Editing a minibinder against a BLUF domain-containing protein from Acetobacteraceae

Target sequence: MQPALRRVIYVSHTVTDPDEPIGPVLASILTAARRNNPRIGVTGALLYTARRFAQVLEGPPEAVEAIFETIQCDLRHDHVTVLEVSAPTVRAFADWSMAFVADAPVRAETLGEAGGAAELLAMLQAAIRNTEAATA

Starting binder, an 85-residue minibinder: SKEERIVRKMLEAVERLGEQVGSKKLEKNLKWQLYMTGKLLKKDKKMFRKNLDKFIKMVLEIASRKSSVSERLKRFIADILRELN

In silico complex, binder last:
């Protein structure tokens, strides 16, 4: 019997000055996620493209709620918009405390529409598989 | 304050999702946002009084729609309002 899972997918807009590099913000997010997520059973993926974030969070419902509250409180982005809330039986990113994908060729409609969550998941999984195959 | 700014942004998310609601999936997204926003407001109803009043007005407007909002969502909103009372 698999433990109960919650998946939340959201998109948001960065609030950094266009002249400022996004790298330090990304490093801060990834370092915190990779340290904290294993401790509470959360896995996921973060996308940064075209000055927008998208994130998939998977884990125990209470852990996902706590992380999402933190995300809503993070002033480094705004326009946080939920694209999907679900209770999957299997994790999409089981091996990843927080995988990272940058500059993916994601259609604007996918990031702007509530119906784009499945396409986003598939794209993220494919991008991560290609990275793993290339780095052997 | 920082907390008031955060609550305001959560209310903006409620507004965006409420404008889009019209299917079962979109209602799940809205319910999640309503739950998370209500949870934050309950931490200090006195400090968040103005935003709590705005939240109540927003959820009542959503629940008053004749179509596009399911009975299940209306009951969920009623439960939230009862808990905030």
């Amino acid at each position: 019997m698999q433990p109960a899972l919650r998946r939340v997918i959201y998109v948001s807009h960065t609030v950094t000055d266009p002249d400022e590099p996004i790298g330090p913000v990304l490093a801060s997010i990834l370092t915190a996620a990779r340290r904290n997520n294993p401790r509470i059973g959360v896995t996921g993926a973060l996308l940064y493209t075209a000055r927008r974030f998208a994130q998939v969070l998977e884990g125990p419902p209470e852990a996902v709620e706590a992380i999402f509250e933190t995300i809503q409180c993070d002033l480094r982005h705004d326009h946080v918009t939920v694209l999907e809330v679900s209770a999957p039986t299997v994790r999409a990113f089981a091996d990843w405390s927080m995988a990272f994908v940058a500059d993916a060729p994601v259609r604007a409609e996918t990031l702007g529409e509530a119906g784009g969550a499945a396409e986003l998941l598939a794209m993220l999984q494919a991008a991560i598989r290609n990275t793993e195959a290339a780095t052997a | 304050s920082k907390e008031e700014r955060i609550v305001r942004k959560m209310l903006e998310a409620v507004e965006r999702l409420g404008e889009q609601v019209g299917s079962k999936k979109l209602e799940k997204n809205l319910k999640w946002q309503l739950y998370m926003t209500g949870k934050l407001l309950k931490k200090d109803k006195k400090m968040f009084r103005k935003n709590l009043d705005k939240f109540i007005k927003m959820v009542l407007e959503i629940a008053s729609r004749k179509s596009s909002v399911s009975e299940r969502l209306k009951r969920f909103i009623a439960d939230i309002l009862r808990e905030l009372n």

All structures here are computer models, and the binding outcomes are predictions drawn from them, not measurements.

1. What consequence do R16M and K54H together have for the binder's hold on the target? Predicted binding becomes much stronger. In the binder's first helix, R16 lies against target H79 and hydrogen-bonds to T81 and the V80 backbone, whereas methionine makes no lasting contact. Position 54, in the third helix, has none before or after. Elsewhere, binder Q33 gains a hydrogen bond to the V80 backbone, and binder K9 and N29 reach target H79 and E84 respectively. Removing the arginine may free V80 for Q33, but neither edit is tested alone. This mutant becomes the incumbent, the design on which the next edits are made.

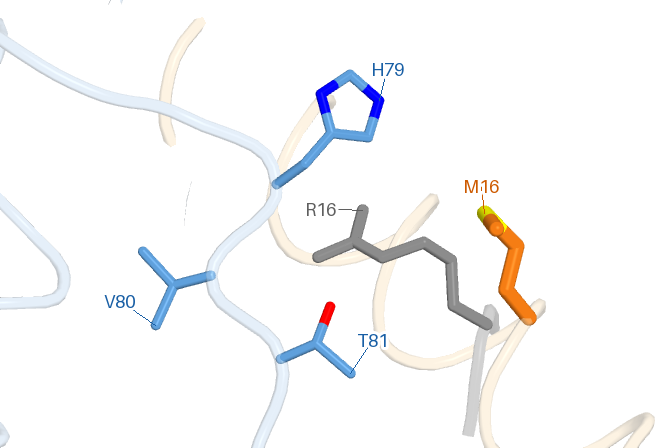
R16M beside target H79, V80 and T81, with the old side chain gray, the new one orange and target residues blue. The close-ups each come from a single predicted structure, whose polar contacts are dashed; the description keeps to bonds found in a majority of the models.

2. Would you expect M36F with K74R to destabilise the complex? Yes, it is predicted to be far less stable. M36, in the binder's second helix, nestles against E65, F68 and E69 on a target helix, while binder K74 has no regular partner. A rigid ring may fit less easily than flexible methionine, but the mutant cannot be placed reliably, so that remains a guess. The incumbent stays.

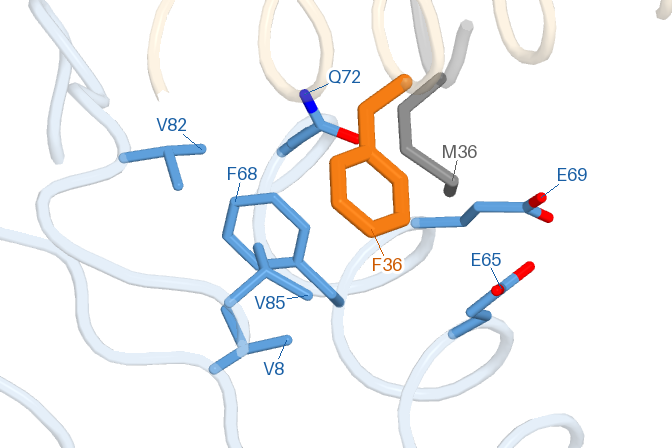
M36F among target residues including E65, F68 and E69.

3. Quick sanity check on K25R: gain, loss, or wash? A predicted loss. K25, in the binder's second helix, forms a salt bridge with target E84. Arginine keeps the charge but only grazes target G115, and binder K9 also loses touch with target H79. The missing bridge may explain the cost in this arrangement, and the edit is dropped.

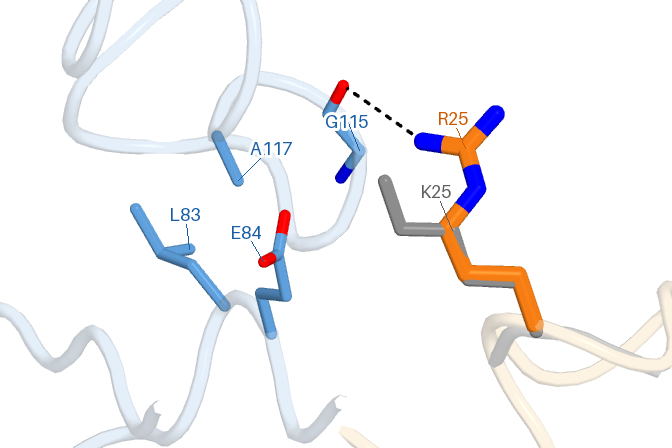
K25R near target L83, E84, G115 and A117.

4. Can you say whether K9M with K28R raises binding? It doesn't; it lowers it in the prediction. Binder K9 rests against target D78 and H79, while methionine keeps only D78 and has no charge to complement it. At binder position 28, arginine retains the hydrogen bond to the target's V85 backbone but loses lysine's packing against that residue. Binder W32 picks up target E65, evidently too little to compensate. Either edit could be responsible, and neither is kept.

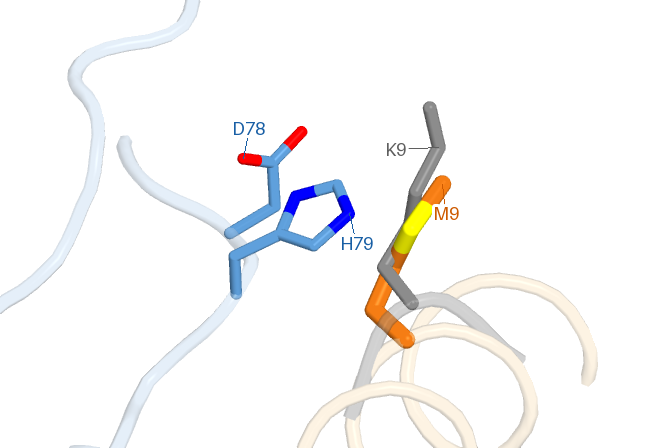
K9M next to target D78 and H79.

5. Could you help me understand how Q33F with K39Y affects recognition of the target? Predicted recognition suffers badly. Both sites are in the binder's second helix, where Q33 hydrogen-bonds to the backbone of target V80 and V82, and K39 forms salt bridges with target E65 and E69. The mutant has no dependable placement. Phenylalanine cannot replace those hydrogen bonds and tyrosine lacks the charge, so both plausibly hurt. The incumbent stands.

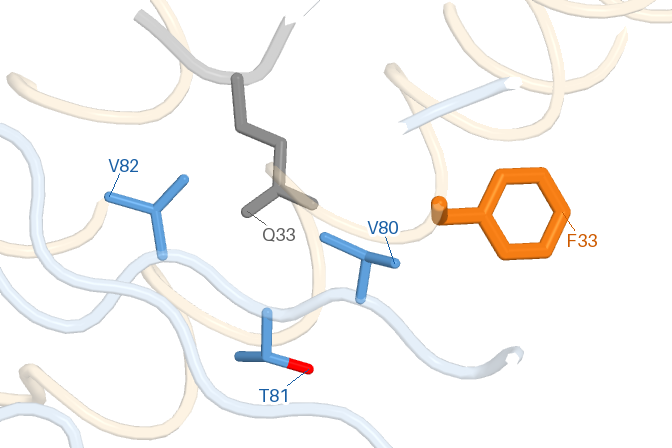
Q33F laid onto the earlier design's pose, by target V80, T81 and V82.

6. Weaker or stronger: the binder with W32D? Much weaker, by prediction. Binder W32, also in the second helix, covers a hydrophobic patch made of target V8, F68, V82 and V85. With aspartate there, the model finds no convincing complex. A small charged group probably cannot cover this patch and would be costly to bury, so tryptophan stays.

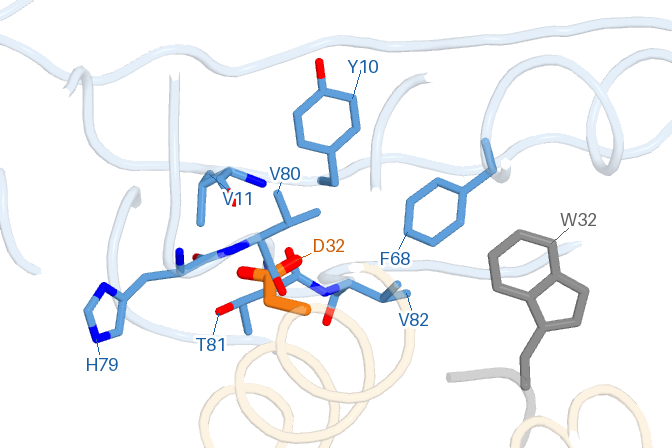
W32D laid onto the earlier design's pose, with target residues including F68, V80 and V82.

7. What consequence does I6V have for binding? Predicted binding becomes stronger. This position in the binder's first helix touches target C73 and L75 both before and after the edit. Valine is one carbon smaller and might sit more comfortably, but the unchanged contacts do not explain the gain. The mutant takes over as the incumbent.

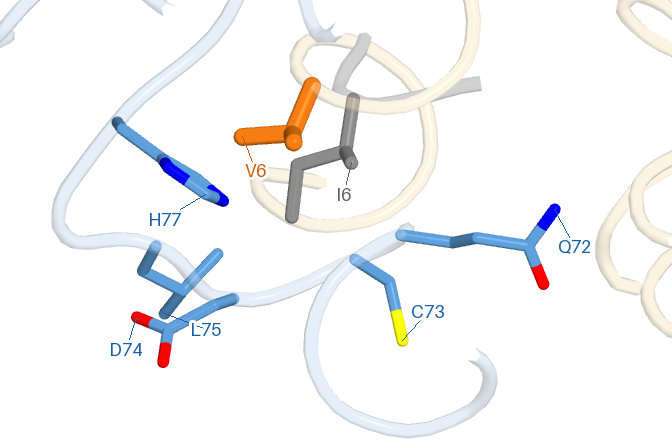
I6V near target residues including C73 and L75.

8. Would you expect Q20V with M36N to destabilise the complex? Yes, severe destabilisation is predicted. Binder position 20 has no sustained contact in either form. M36 lies against target E65, F68 and E69, and its backbone hydrogen-bonds to Q72, whereas asparagine merely brushes target T81. The binder moves, pulling its K2 away from target L75 and its V6 away from C73 and L75. Losing methionine's long nonpolar side chain is the likelier cause, though it is not isolated. Both edits are discarded.

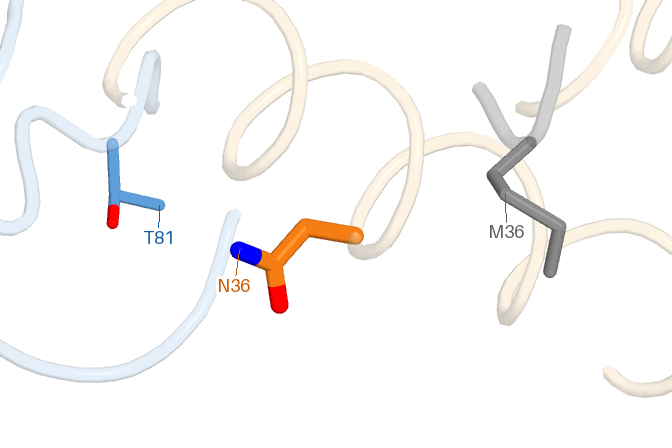
M36N near target T81, with the old binder laid onto the new pose.

9. Quick check on K39R with F55H: gain, loss, or wash? A large predicted gain. Binder K39 forms salt bridges with target E65 and E69, while arginine pairs with E65 alone. Position 55, in the third helix, has no persistent contact either way. The binder settles into a new position in which its K2 and V6 let go, its M47 takes over target C73 and L75, and its L40 meets target E69. This reseating may be the source of the benefit, but neither edit can be credited separately. Both enter the new incumbent.

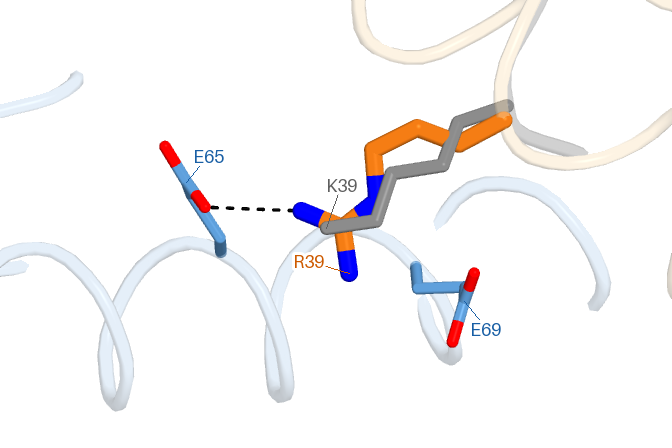
K39R with target E65 and E69.

10. Can you say whether K28R with M36F raises binding? It doesn't; computed binding falls. Arginine at binder position 28 gives up both lysine's backbone hydrogen bond and its packing at target V85. F36 keeps target E65 and F68 but trades E69 for V8. Binder N29 loses its contacts with target V82 and E84 and its hydrogen bond to V85. New salt bridges, from binder R39 to target E69 and binder R65 to target E113, apparently cannot offset this looser grip on the target's strand. The incumbent is unchanged.

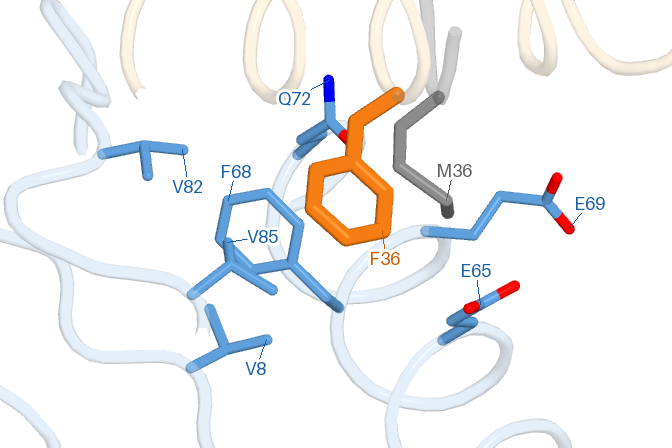
M36F with target residues including V8, E65, F68 and E69.

11. I wonder, what do N29D and M36F do to recognition of the target? Recognition suffers in the model. Binder N29 hydrogen-bonds to the backbone of target L83 and V85. Aspartate, which has no amide hydrogen to donate, keeps only the V85 bond, loses contact with V82 and puts a negative charge beside target E84. F36 retains methionine's partners, but binder Y35 loses target E65, and binder L40 and K43 lose interactions with E69, although R39 gains a bridge to it. Both edits could contribute, and both are left behind.

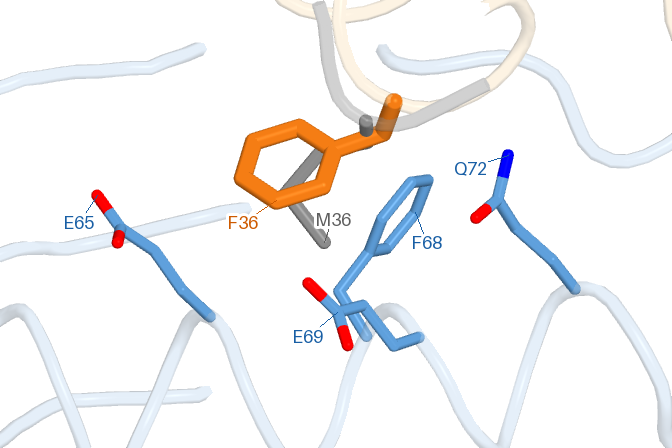
M36F beside target E65, F68, E69 and Q72.

12. Weaker or stronger: the binder with K25R and N51Q? Neither; predicted binding is about the same. In this incumbent, binder K25 only skims the target around E84 and A114, as does arginine. With no salt bridge left to lose, the swap may matter less than it did earlier. In the binder's third helix, Q51 preserves N51's hydrogen bond to the target's Q72 backbone but not its packing, and binder M47 loses target L75. The incumbent keeps its place.

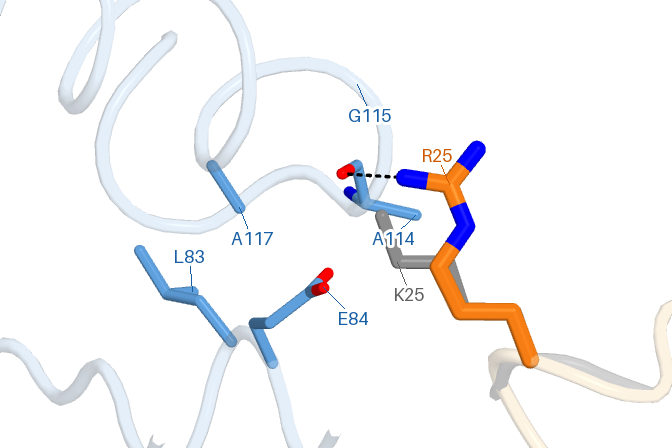
K25R near target residues including E84, A114 and G115.

13. What consequence do Q33Y and M36H have for binding? Predicted binding becomes much weaker. Binder Y33 leans on target F68, V80 and V82 but forfeits glutamine's backbone hydrogen bonds. H36 keeps methionine's neighbours and adds a hydrogen bond to target E69. Binder R39 switches from E65 to E69 and binder T37 bonds to target Q72, while binder Y35 and L40 lose E65 and E69 respectively. The new contacts seem a poor exchange for the backbone bonds, though the two edits cannot be separated here. The mutant is set aside.

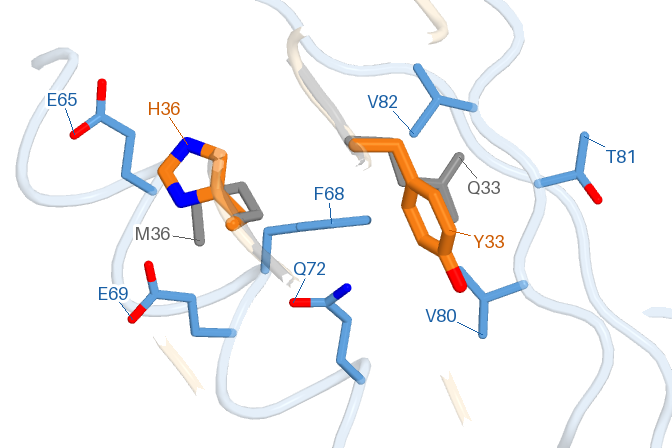
Q33Y and M36H with target residues including F68, E69, V80 and V82.

14. Would you expect N29Q to destabilise the complex? Yes, the model suggests a large loss of stability. Binder N29 sits against target V82 and E84 while hydrogen-bonding to the L83 and V85 backbone. Glutamine offers the same amide one carbon farther out, yet yields no trustworthy binding arrangement. The site probably demands an exact reach as well as suitable chemistry, so N29 remains.

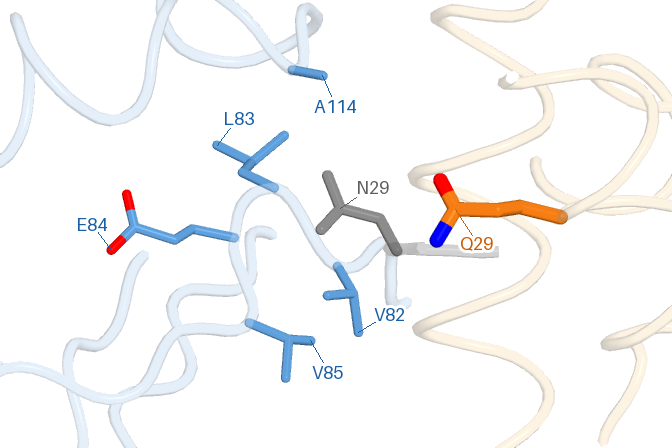
N29Q laid onto the earlier design's pose, near target V82, L83, E84 and V85.

15. Sanity check on R39H with L40I: gain, loss, or wash? A heavy predicted loss. Binder R39's salt bridge to target E65 disappears with the shorter, mostly neutral histidine. Binder L40 rests on target E69 and Q72, but isoleucine makes only glancing contact with A114 as the binder changes position. Binder N29 also loses target V82. The lost charge, the altered branching or both may unseat the helix. The incumbent stays.

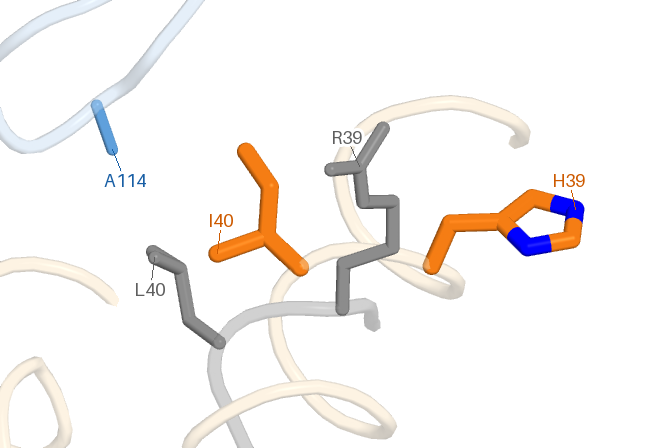
L40I and R39H with target A114, the old binder laid onto the new pose.

16. Can you say whether W32F raises binding? It doesn't; predicted binding is roughly flat. Phenylalanine covers the same target residues as tryptophan, V8, F68, V82 and V85, and also touches E65. Binder Y35 loses E65, while binder T37 gains a hydrogen bond to target Q72 and binder L40 reaches target C73. The patch appears to need an aromatic surface more than tryptophan specifically. The incumbent retains W32.

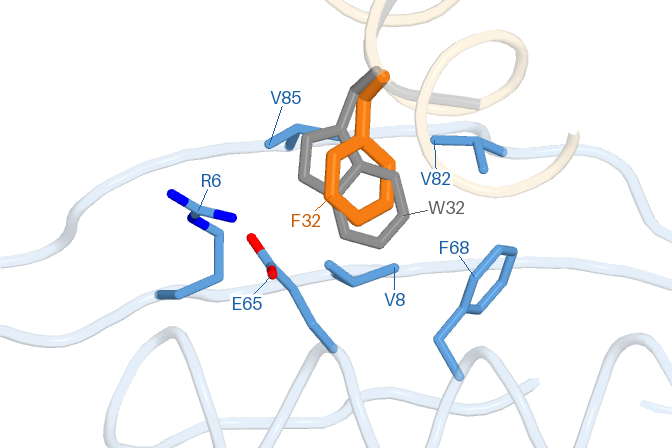
W32F among target residues including V8, F68, V82 and V85.

17. Could you help me understand how K25L with K43L affects recognition? Predicted recognition deteriorates sharply. Binder K25 has only faint contacts around target E84, but K43, farther along the same helix, lies against target E69 and forms a salt bridge with it. The mutant cannot be positioned with any certainty. Removing two positive charges near acidic residues is a plausible cause, though each edit's share is unknown. Both lysines stay.

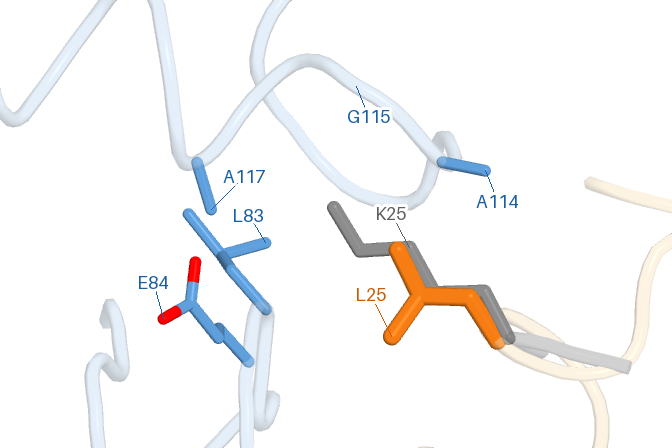
K25L near target residues including L83, E84 and A114.

18. Weaker or stronger: the binder with W32V and L40D? Far weaker, according to the model, which produces no reliable complex. Valine at binder position 32 is nonpolar but probably too small to span target V8, F68, V82 and V85. Aspartate at position 40 replaces a leucine that touches target E69 and Q72, and would bring like charges together. Either might be enough, and neither is carried forward.

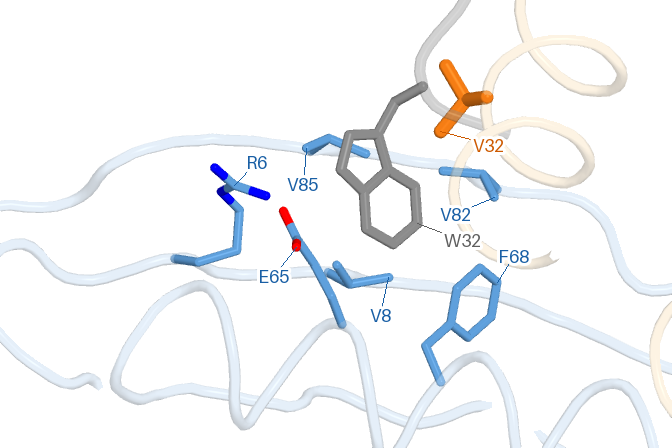
W32V with target residues including V8, F68, V82 and V85.

19. What consequence does Q33Y alone have for binding? Predicted binding becomes much weaker. Binder Y33 hydrogen-bonds to target Q72 and the V80 backbone and touches F68, but loses glutamine's hold on V82. The binder shifts, bringing its first helix against target E69 and C73. Meanwhile binder K28 and N29 lose their hydrogen bonds to the backbone of target V85 and L83 respectively. The bulky ring seems to disturb the pairing with the target's strand, and this edit suffices for a large loss without M36H. It is not kept.

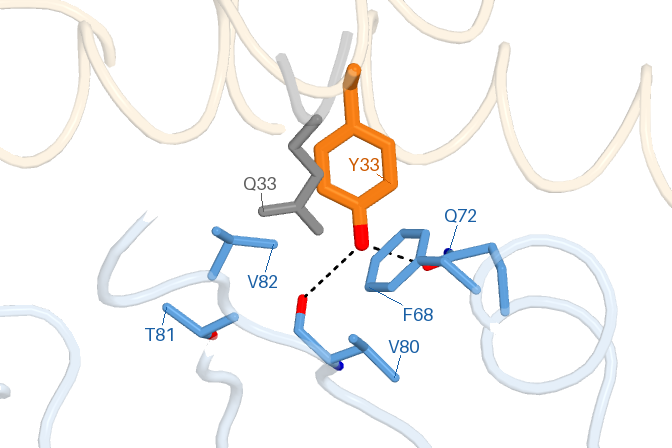
Q33Y near target F68, Q72, V80, T81 and V82.

The best design overall is the ninth mutant, which carries I6V, R16M, K39R, K54H and F55H. Its interface is modelled with confidence, and it is predicted to bind far better than the starting binder.

Final sequence: SKEERVVRKMLEAVEMLGEQVGSKKLEKNLKWQLYMTGRLLKKDKKMFRKNLDHHIKMVLEIASRKSSVSERLKRFIADILRELN

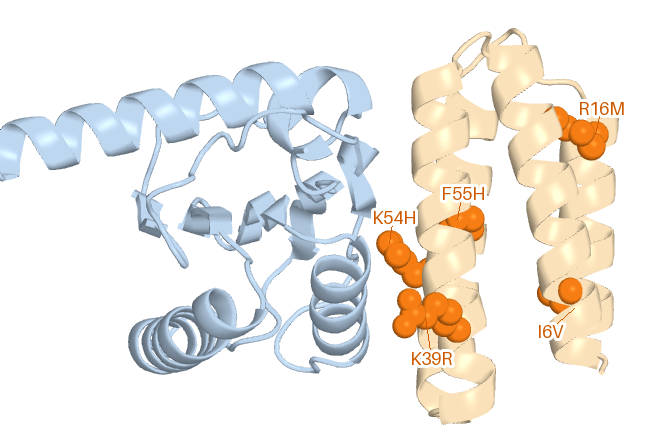
The whole final complex, with the target pale blue, the binder pale orange and side chains that differ from the start as orange spheres.

The predictions favor a binder whose second helix carries most of the interface. Along the target's exposed backbone from V80 to V85, they favor the amides of binder N29 and Q33, supported by K28. For the hydrophobic patch of target V8, F68, V82 and V85, they favor tryptophan or phenylalanine at position 32. Against the target's acidic helix, they favor long positive side chains at 39 and 43, reaching E65 and E69, with flexible M36 and nonpolar L40 alongside and Y35 touching E65. The evidence for positions 28, 36, 39, 40 and 43 comes only from paired edits, so it is less certain.

The binder's third helix completes the modelled interface, with M47 against target C73 and L75, N51 bonded to the Q72 backbone, H54 at H79 and V80, and M58 against T81. These contacts are largely untested individually.

The predictions argue against lengthening binder N29, putting an aromatic ring at 33 or placing a small charged residue at 32. More tentatively, they disfavor replacing M36, using arginine at 28, adding negative charge at 29 or 40, and removing the positive charges that face the target's glutamates.